# A Nanobody Against a Bacterial Rhodanese-Related Sulfurtransferase

A tryptophan on a β-strand, its broad indole ring set among isoleucines, lysines and polar loops, marked the site addressed on this bacterial rhodanese-related sulfurtransferase. The binder was a nanobody. All structures here were predicted, and the binding outcomes were computed from them rather than measured.

Target sequence: MENTGSILKRLQDWYVSRCNDDWEHTYGVFITNIDNPGWSLKVELKDTPLYELAFKEIKIQRSEENDWIICKVEEGNFQGYAGPNNLEELLSIFLDWAEENDR

Starting nanobody: QVQLVESGGGLVQPRGSLRLSCAASGFTDSIVDMSWYRQAPGKEREMVSTILPWFGKTNYSDSVKGRFTISRDNAKNTVYLHMNSLKPEDTAVYYCNAYTGNSRPWGQGTQVTVSS

Co-folded model of the target and the binder:
């Protein structure tokens, strides 16, 4: 049985599912870095099934100094931030939410 | 949509102290991090200190550790840089910066001069 659940593949699949010759020319997925150090994930949700859906804010700080995650939905965007080693977990939080609500 | 205004720069003697302020206005709930940078004449701009408001997590460049402290007043949406034990090599224009998820606005800069 082929495993198709890699985070990169799931992100790609979600992005492709949003492409309709309109959304992808105005909106998108953005990954960059922040100064302290870490990752920023922004996913623009307007004109997707996720727009205006509830998202319970996540604030996690673990014992290691750089081991943290924040996720929220604000201004029509999923906004995730995480410490340097938490990019995969950050993406999984978005993808789990998106896939659970894509019904 | 976030605006930053710096203040507190000036001329100071070696081993002296200064407090810089960076007041944020506009849609400040969008701020992810705030940082101080500096640029000395003929040098590249360098990071001095950062703060993550949600956790109060701070970082410092090695050149200022133990001498500078970044802090935040949530009620006033203001970040401070407390500079102690100042040295001539701290002479620079100090800039405040914020990341909002959409943009990285900068303040106008404030001059700090440490007389030699």
């Amino acid at each position: 049985m082929e495993n198709t659940g890699s985070i990169l593949k799931r992100l790609q699949d979600w992005y492709v599912s949003r492409c309709n010759d309109d959304w992808e020319h105005t909106y998108g997925v953005f990954i960059t870095n922040i100064d302290n150090p870490g990752w920023s994930l922004k996913v623009e949700l307007k004109d997707t099934p996720l727009y205006e859906l509830a998202f319970k804010e996540i604030k996690i700080q673990r014992s290691e100094e750089n081991d943290w995650i924040i996720c929220k939905v604000e201004e029509g965007n999923f906004q995730g931030y995480a410490g340097p080693n938490n990019l995969e977990e950050l993406l999984s939080i978005f993808l789990d939410w998106a896939e659970e609500n894509d019904r | 949509q976030v605006q930053l205004v710096e203040s507190g720069g000036g001329l100071v003697q070696p081993r002296g102290s200064l407090r810089l302020s960076c007041a944020a206005s506009g849609f400040t709930d969008s701020i992810v991090d705030m940082s101080w940078y500096r640029q000395a004449p003929g040098k590249e701009r360098e990071m001095v200190s950062t703060i993550l408001p949600w956790f109060g997590k701070t970082n410092y460049s090695d050149s200022v550790k133990g001498r500078f402290t970044i802090s935040r007043d949530n009620a006033k949406n203001t970040v401070y840089l407390h500079m102690n034990s100042l040295k001539p090599e701290d002479t620079a224009v100090y800039y405040c910066n914020a990341y909002t998820g959409n943009s990285r606005p900068w303040g106008q800069g404030t001059q700090v001069t440490v007389s030699s």

Numbering runs sequentially along each chain, not by an antibody scheme. Initially, the binder's Leu52, Trp54 and Phe55 in CDR2 covered a patch around target Trp68 and Ile70. Its Asp33, Tyr37 and Thr50 met the target loop carrying Asp35 and Asn36, while CDR3 reached target Ile34, Ser40 and Lys42. Each design was made from the best so far, called the reference, and compared with it.

## F27T and L52K

For F27T with L52K, the computed result was weaker binding. In the reference, binder Phe27 in CDR1 rested on target Glu75, and Leu52 on target Asn36 and Trp68. The variant could not be placed reliably. Burying a lysine's charge may have been costly, but the swaps were not separated, and neither was kept.

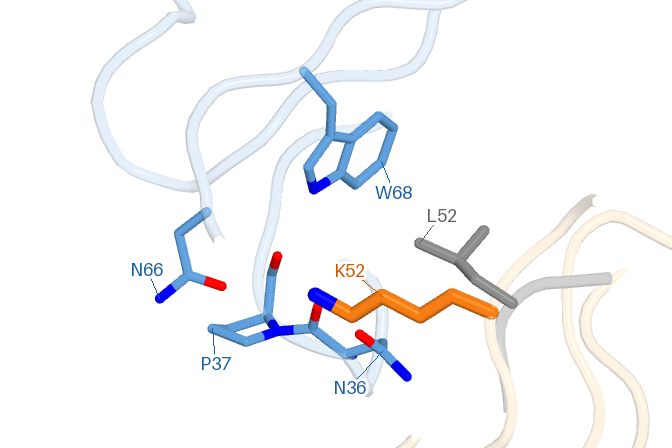
L52K overlaid on the reference pose near target Asn36 and Trp68, with the old side chain gray, the new one orange and target residues blue. Throughout, dashed lines are the polar contacts of just the one model drawn; the discussion ignores those that don't recur across predictions.

## F27L and L52R

The F27L, L52R variant's predicted affinity was lower than the reference's. Binder position 27 stayed hydrophobic this time, yet again no dependable pose emerged. Both discarded designs put a long cation where leucine had met target Trp68, which cast suspicion on binder position 52.

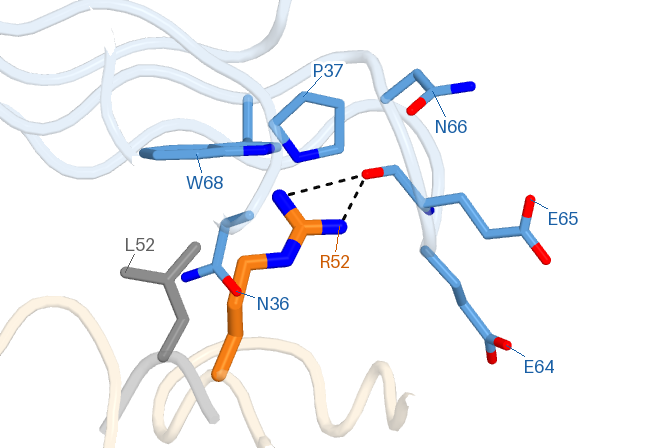
L52R among target Asn36, Glu65, Asn66 and Trp68.

## G101P

The binder bearing G101P was predicted to hold the target better, and became the reference. Gly101 in CDR3 had only grazed target Lys42 and Tyr81. Proline lay against target Gln79 and hydrogen-bonded through its backbone to target Lys42, while binder Phe55 gained contact with target Lys59. Proline restricts backbone motion, so it may have preorganized the loop for binding.

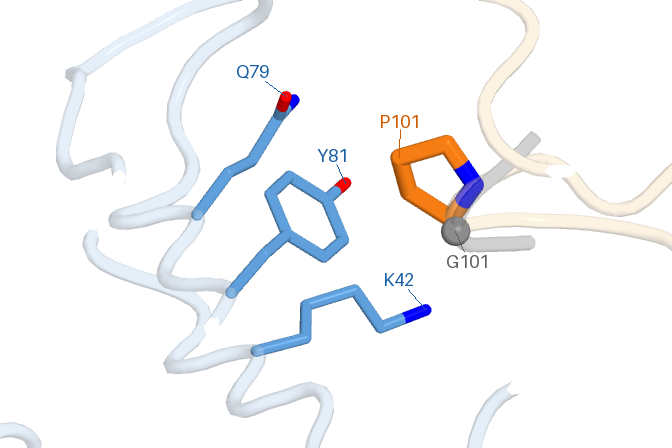
G101P beside target Lys42, Gln79 and Tyr81.

## W54E and P101G

Given W54E and P101G, the binder was expected to bind worse. Its Trp54 had covered target Trp68, Ile70 and Tyr81; glutamate instead formed a salt bridge with target Lys72. Restoring glycine erased the proline's contacts. The new ion pair apparently could not repay the combined losses, and the reference stood.

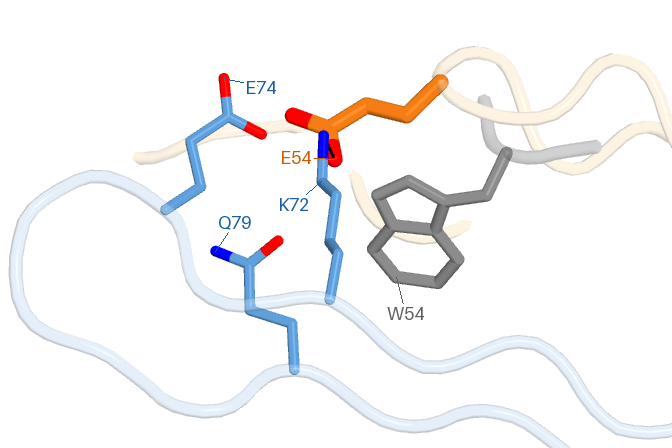
W54E near target Lys72, Glu74 and Gln79, with the old binder overlaid on the new pose.

## F55M and N102M

Modelling F55M with N102M gave far weaker binding. Binder Phe55 had spanned target Lys59, Ile60, Gln61, Trp68 and Ile70, and Asn102 in CDR3 had hydrogen-bonded to target Lys42. Methionine offers neither a flat ring nor an amide, so either loss could explain why this rejected design found no settled position.

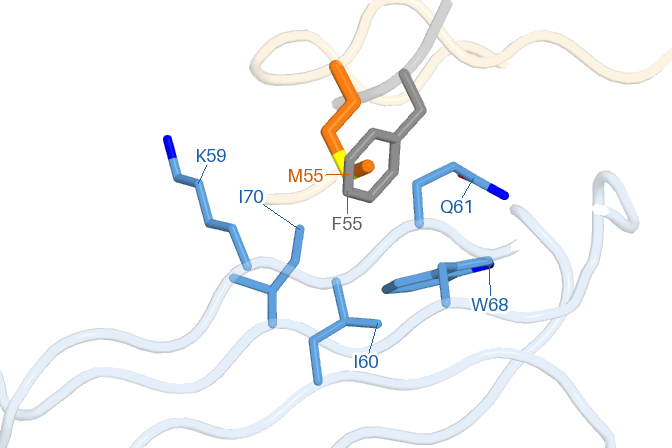
F55M among target Lys59, Ile60, Gln61, Trp68 and Ile70.

## T28L and S35Y

With T28L and S35Y, both in CDR1, modelled affinity fell below the reference's. Binder position 28 hardly engaged the target in either form. Binder Ser35 had hydrogen-bonded to target Asp35; tyrosine pressed against that residue and bonded to its backbone, while binder Asp33 shifted from it to target Asn36. The larger ring may have crowded this polar cluster. Neither swap was retained.

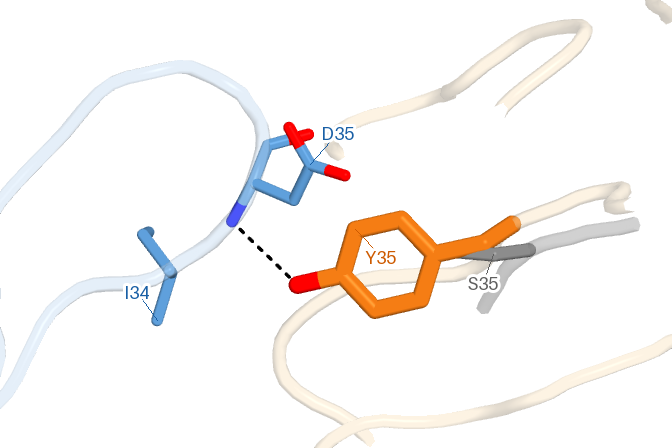
S35Y beside target Ile34 and Asp35.

## S30R and V32I

The binder carrying S30R and V32I was predicted to stick far worse than the reference, and was dropped. In CDR1, Ser30 had hydrogen-bonded to target Glu74, and Val32 had leaned on target Tyr81. Both replacements added bulk, but without a trustworthy pose, crowding remained a guess.

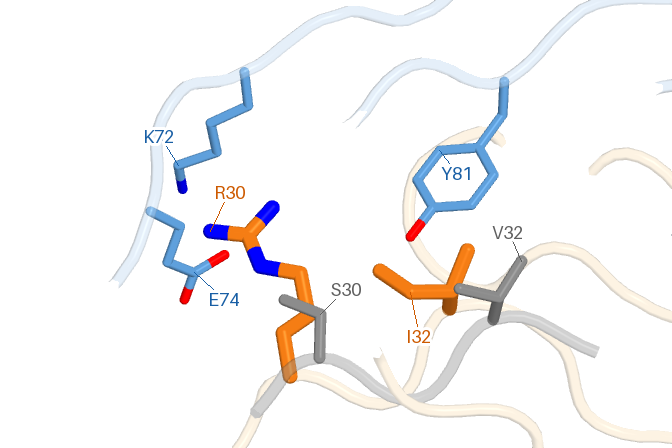
S30R and V32I near target Lys72, Glu74 and Tyr81.

## L52I

Given L52I alone, the binder was expected to bind worse. Isoleucine still touched target Asn36 and Trp68, but the binder's Ser35 lost its hydrogen bond to target Asp35, and its Asp29 approached the similarly charged target Glu75. Branching nearer the backbone perhaps nudged the whole binder out of its fit. Leucine stayed.

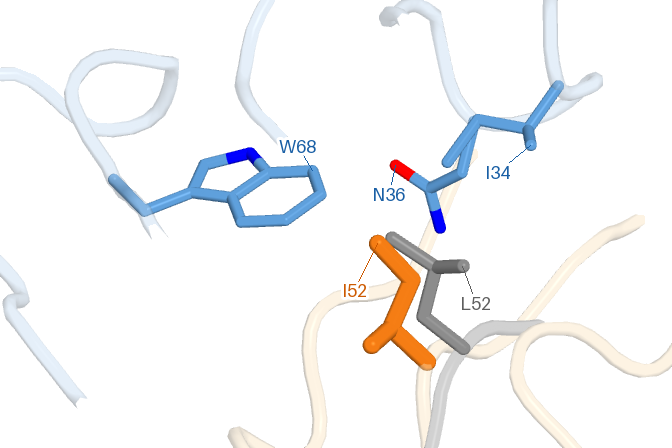
L52I beside target Ile34, Asn36 and Trp68.

## W54M and F55Q

The calculation for W54M with F55Q indicated far weaker binding. The swaps removed both CDR2 rings from the patch around target Trp68 and Ile70, leaving the binding mode uncertain. As with F55M, losing phenylalanine was a plausible but unisolated cause, and the reference remained.

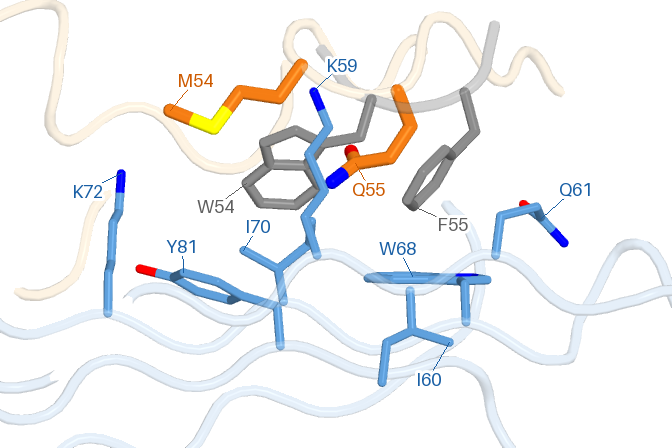
W54M and F55Q overlaid on the reference pose near target Gln61, Trp68, Ile70 and Tyr81.

## D33E and Y99F

The D33E, Y99F variant's predicted affinity was higher, making it the reference, with Pro101 retained. In CDR1, Glu33 kept the aspartate's hydrogen bond to the backbone of target Asp35, and also reached target Ile34 and the backbone of target Asn36. Its extra length may have helped despite the neighbouring negative charge. In CDR3, Phe99 gave up tyrosine's hydrogen bond to target Ser40 but still covered target Thr32, Ile34 and Ser40. Binder Lys57 also gained hydrogen bonds to target Asn36. Neither swap could be credited alone.

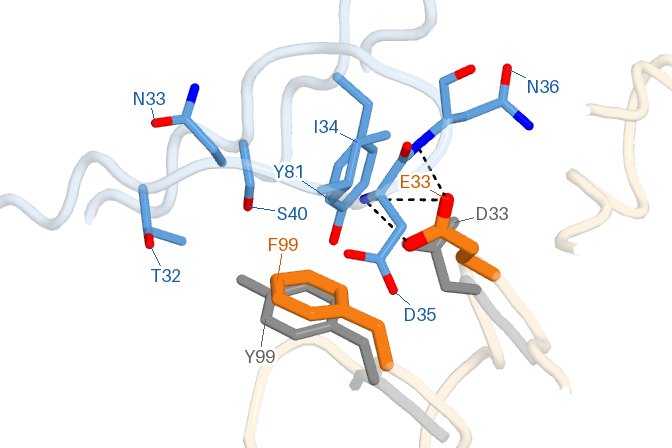
D33E and Y99F with target Thr32, Ile34, Asp35, Asn36 and Ser40.

## N59Y and F99S

The binder bearing N59Y and F99S was predicted to hold far less well than the reference. Asn59 in CDR2 had hydrogen-bonded to the backbone of target Asn36, and serine was presumably too small to replace the ring lying over target Ile34. No convincing complex emerged, and both swaps were discarded.

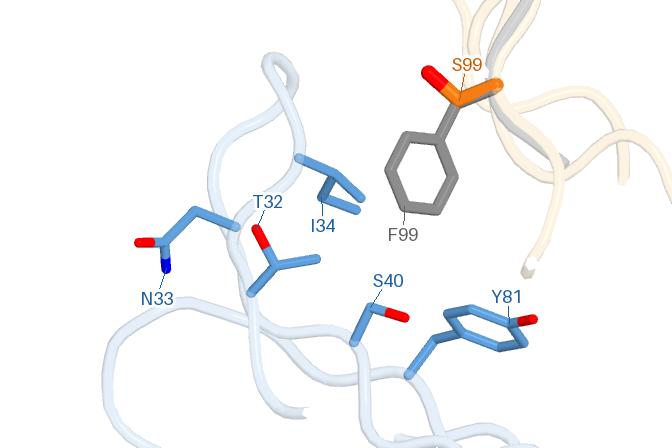
F99S overlaid on the reference pose near target Thr32, Ile34 and Ser40.

## T50E and F99S

Given T50E and F99S, the binder was expected to bind far worse. Thr50 in CDR2 had nestled against target Asp35 and Asn36, where glutamate could add crowding and repulsion. The pose was unresolved, however, and the repeated loss of binder Phe99 might have sufficed. The reference was unchanged.

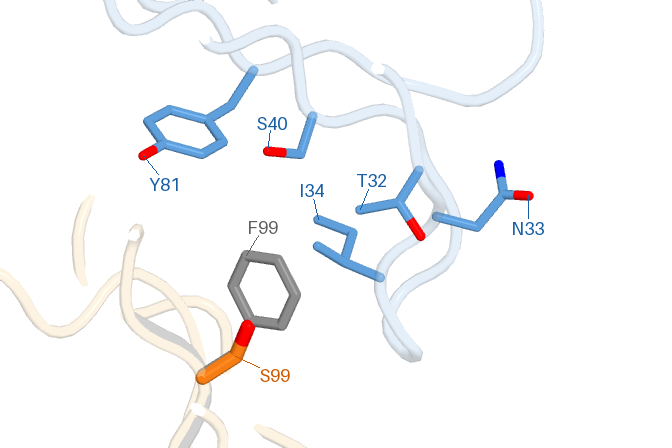
F99S superimposed on the reference pose beside target Asn33, Ile34 and Ser40.

## E33N and T50Q

For E33N with T50Q, computed binding was far weaker, and neither was kept. The shorter asparagine may have missed the target backbone that binder Glu33 had reached, while glutamine may have overfilled threonine's place beside target Asp35 and Asn36. The model was too uncertain to distinguish these possibilities.

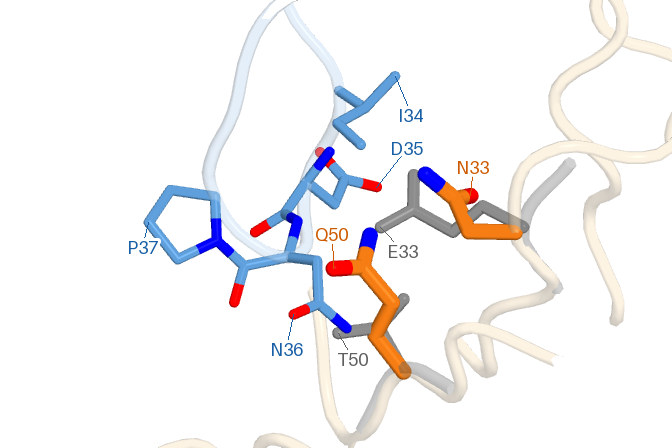
E33N and T50Q overlaid on the reference pose near target Ile34, Asp35 and Asn36.

## N59M and N102D

The N59M, N102D variant's modelled affinity was about the same as the reference's. Binder Met59 lost asparagine's hydrogen bond and merely brushed target Asn36 and Pro37, while binder Asp102 turned a hydrogen bond with target Lys42 into a salt bridge. The effects may have cancelled, or both been small. The pair was not adopted.

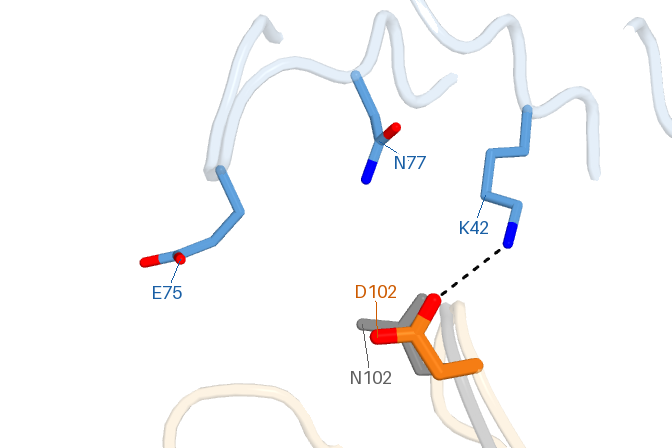
N102D near target Lys42, Glu75 and Asn77.

## F99L

The binder carrying F99L was predicted to stick worse than the reference. Phenylalanine had spanned target Thr32, Ile34 and Ser40, of which leucine reached only Ile34. This isolated swap suggested that the strand surface needed a broad, flat partner as well as a hydrophobic one. Phenylalanine stayed.

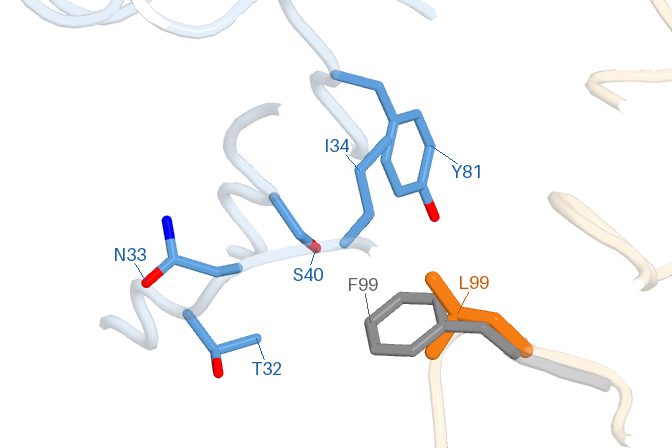
F99L with target Thr32, Ile34 and Ser40.

## I51T and L52W

Given I51T and L52W in CDR2, the binder was expected to bind far worse. Its Ile51 had scarcely met target Asn36, though it may have supported the fold. Tryptophan was possibly too large for leucine's place against target Trp68. The design lacked a credible pose and was set aside.

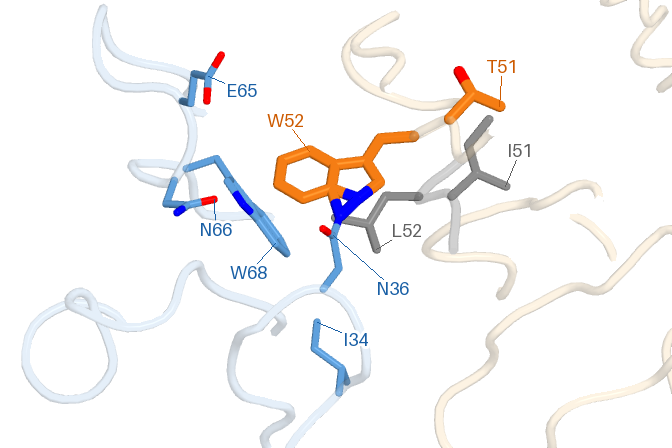
I51T and L52W near target Asn36, Asn66 and Trp68.

## E33T and F55Y

Modelling E33T with F55Y gave far weaker binding, so the reference stood. Threonine lacked glutamate's reach toward the backbone of target Asp35 and Asn36, and tyrosine added a hydroxyl to the ring that had faced target Trp68 and Ile70. With the complex poorly defined, either could have been responsible.

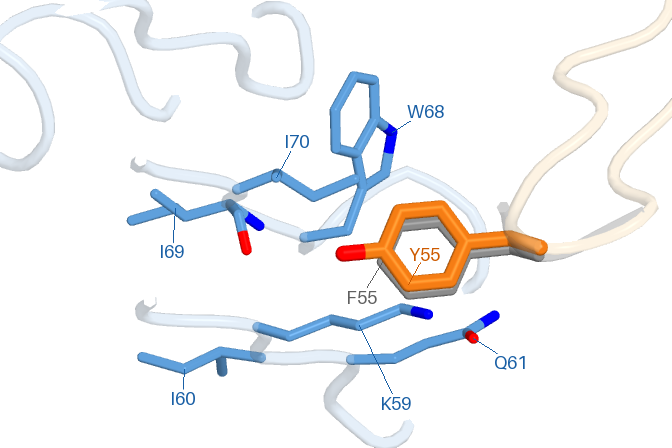
F55Y overlaid on the reference pose near target Lys59, Gln61, Trp68 and Ile70.

## D29T and N102D

With D29T and N102D, predicted affinity roughly matched the reference's. Position 29 in CDR1 only skimmed target Glu75 before and after. Binder Asp102 made just a glancing contact with target Lys42 in place of asparagine's hydrogen bond, suggesting that the earlier salt bridge depended on context. Neither swap was carried forward.

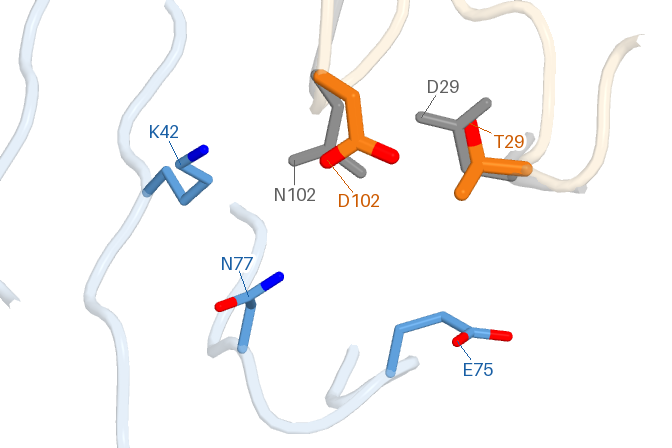
D29T and N102D near target Lys42, Glu75 and Asn77.

## W54V and N102D

The binder bearing W54V and N102D was predicted to hold the target better, and became the reference. Its Trp54 had rested on target Ile70 and Tyr81; the compact valine met target Ile70 and Lys59. Binder Asp102 formed the salt bridge with target Lys42. Because N102D had brought no net gain with other partners, valine plausibly contributed, although it was never tried alone.

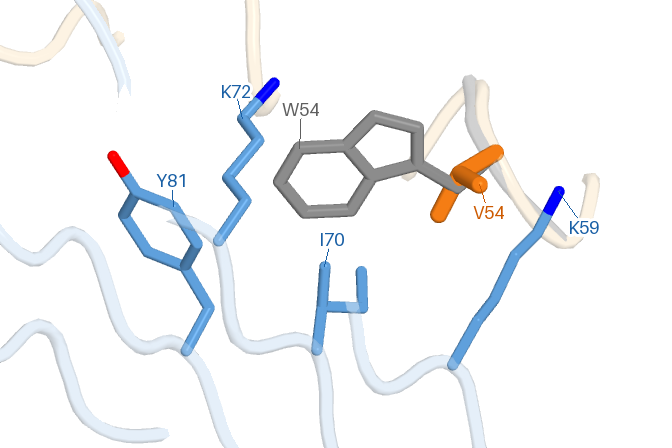
W54V among target Lys59, Ile70, Lys72 and Tyr81.

## D33E, W54V, Y99F, G101P and N102D together

The best design combined these five swaps. Its predicted binding was far better than the starting nanobody's, and its interface was modelled with moderate confidence.

Final nanobody: QVQLVESGGGLVQPRGSLRLSCAASGFTDSIVEMSWYRQAPGKEREMVSTILPVFGKTNYSDSVKGRFTISRDNAKNTVYLHMNSLKPEDTAVYYCNAFTPDSRPWGQGTQVTVSS

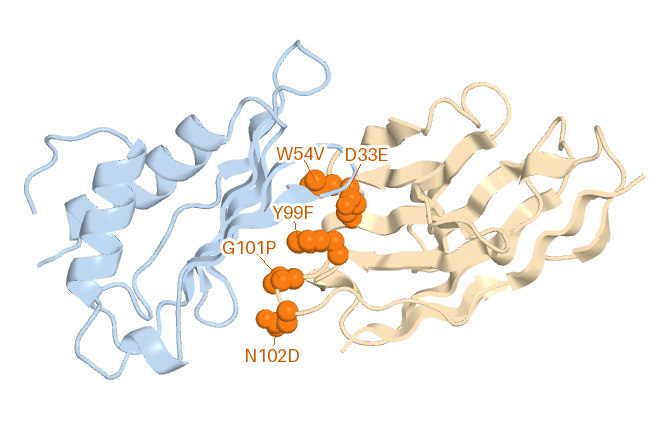
The whole final complex, with the target pale blue, the binder pale orange and side chains that differ from the start as orange spheres.

## What the target asked of a binder

Around target Trp68 and Ile70, the predictions favored a closely fitted hydrophobic CDR2 with Leu52, Val54 and Phe55. Binder position 54 did not need a ring, whereas position 52 disfavored even isoleucine. Every design replacing binder Phe55 fared far worse, though always alongside another swap.

At target Asp35 and Asn36, they favored a polar network: the binder's long Glu33 reaching the backbone, its small Ser35 and Thr50 alongside, and its Tyr37, Lys57 and Asn59 supplying hydrogen bonds. In CDR3, they favored aromatic Phe99 over target Ile34, with rigid Pro101 and an acceptor such as Asp102 facing target Lys42.

The predictions argued against charge or extra bulk at binder position 52, larger side chains at 35 and 50, short neutral ones at 33, and loss of the rings at 55 or 99. Most of those warnings rested on paired swaps; the cleanest evidence supported the binder's Leu52, Phe99 and Pro101.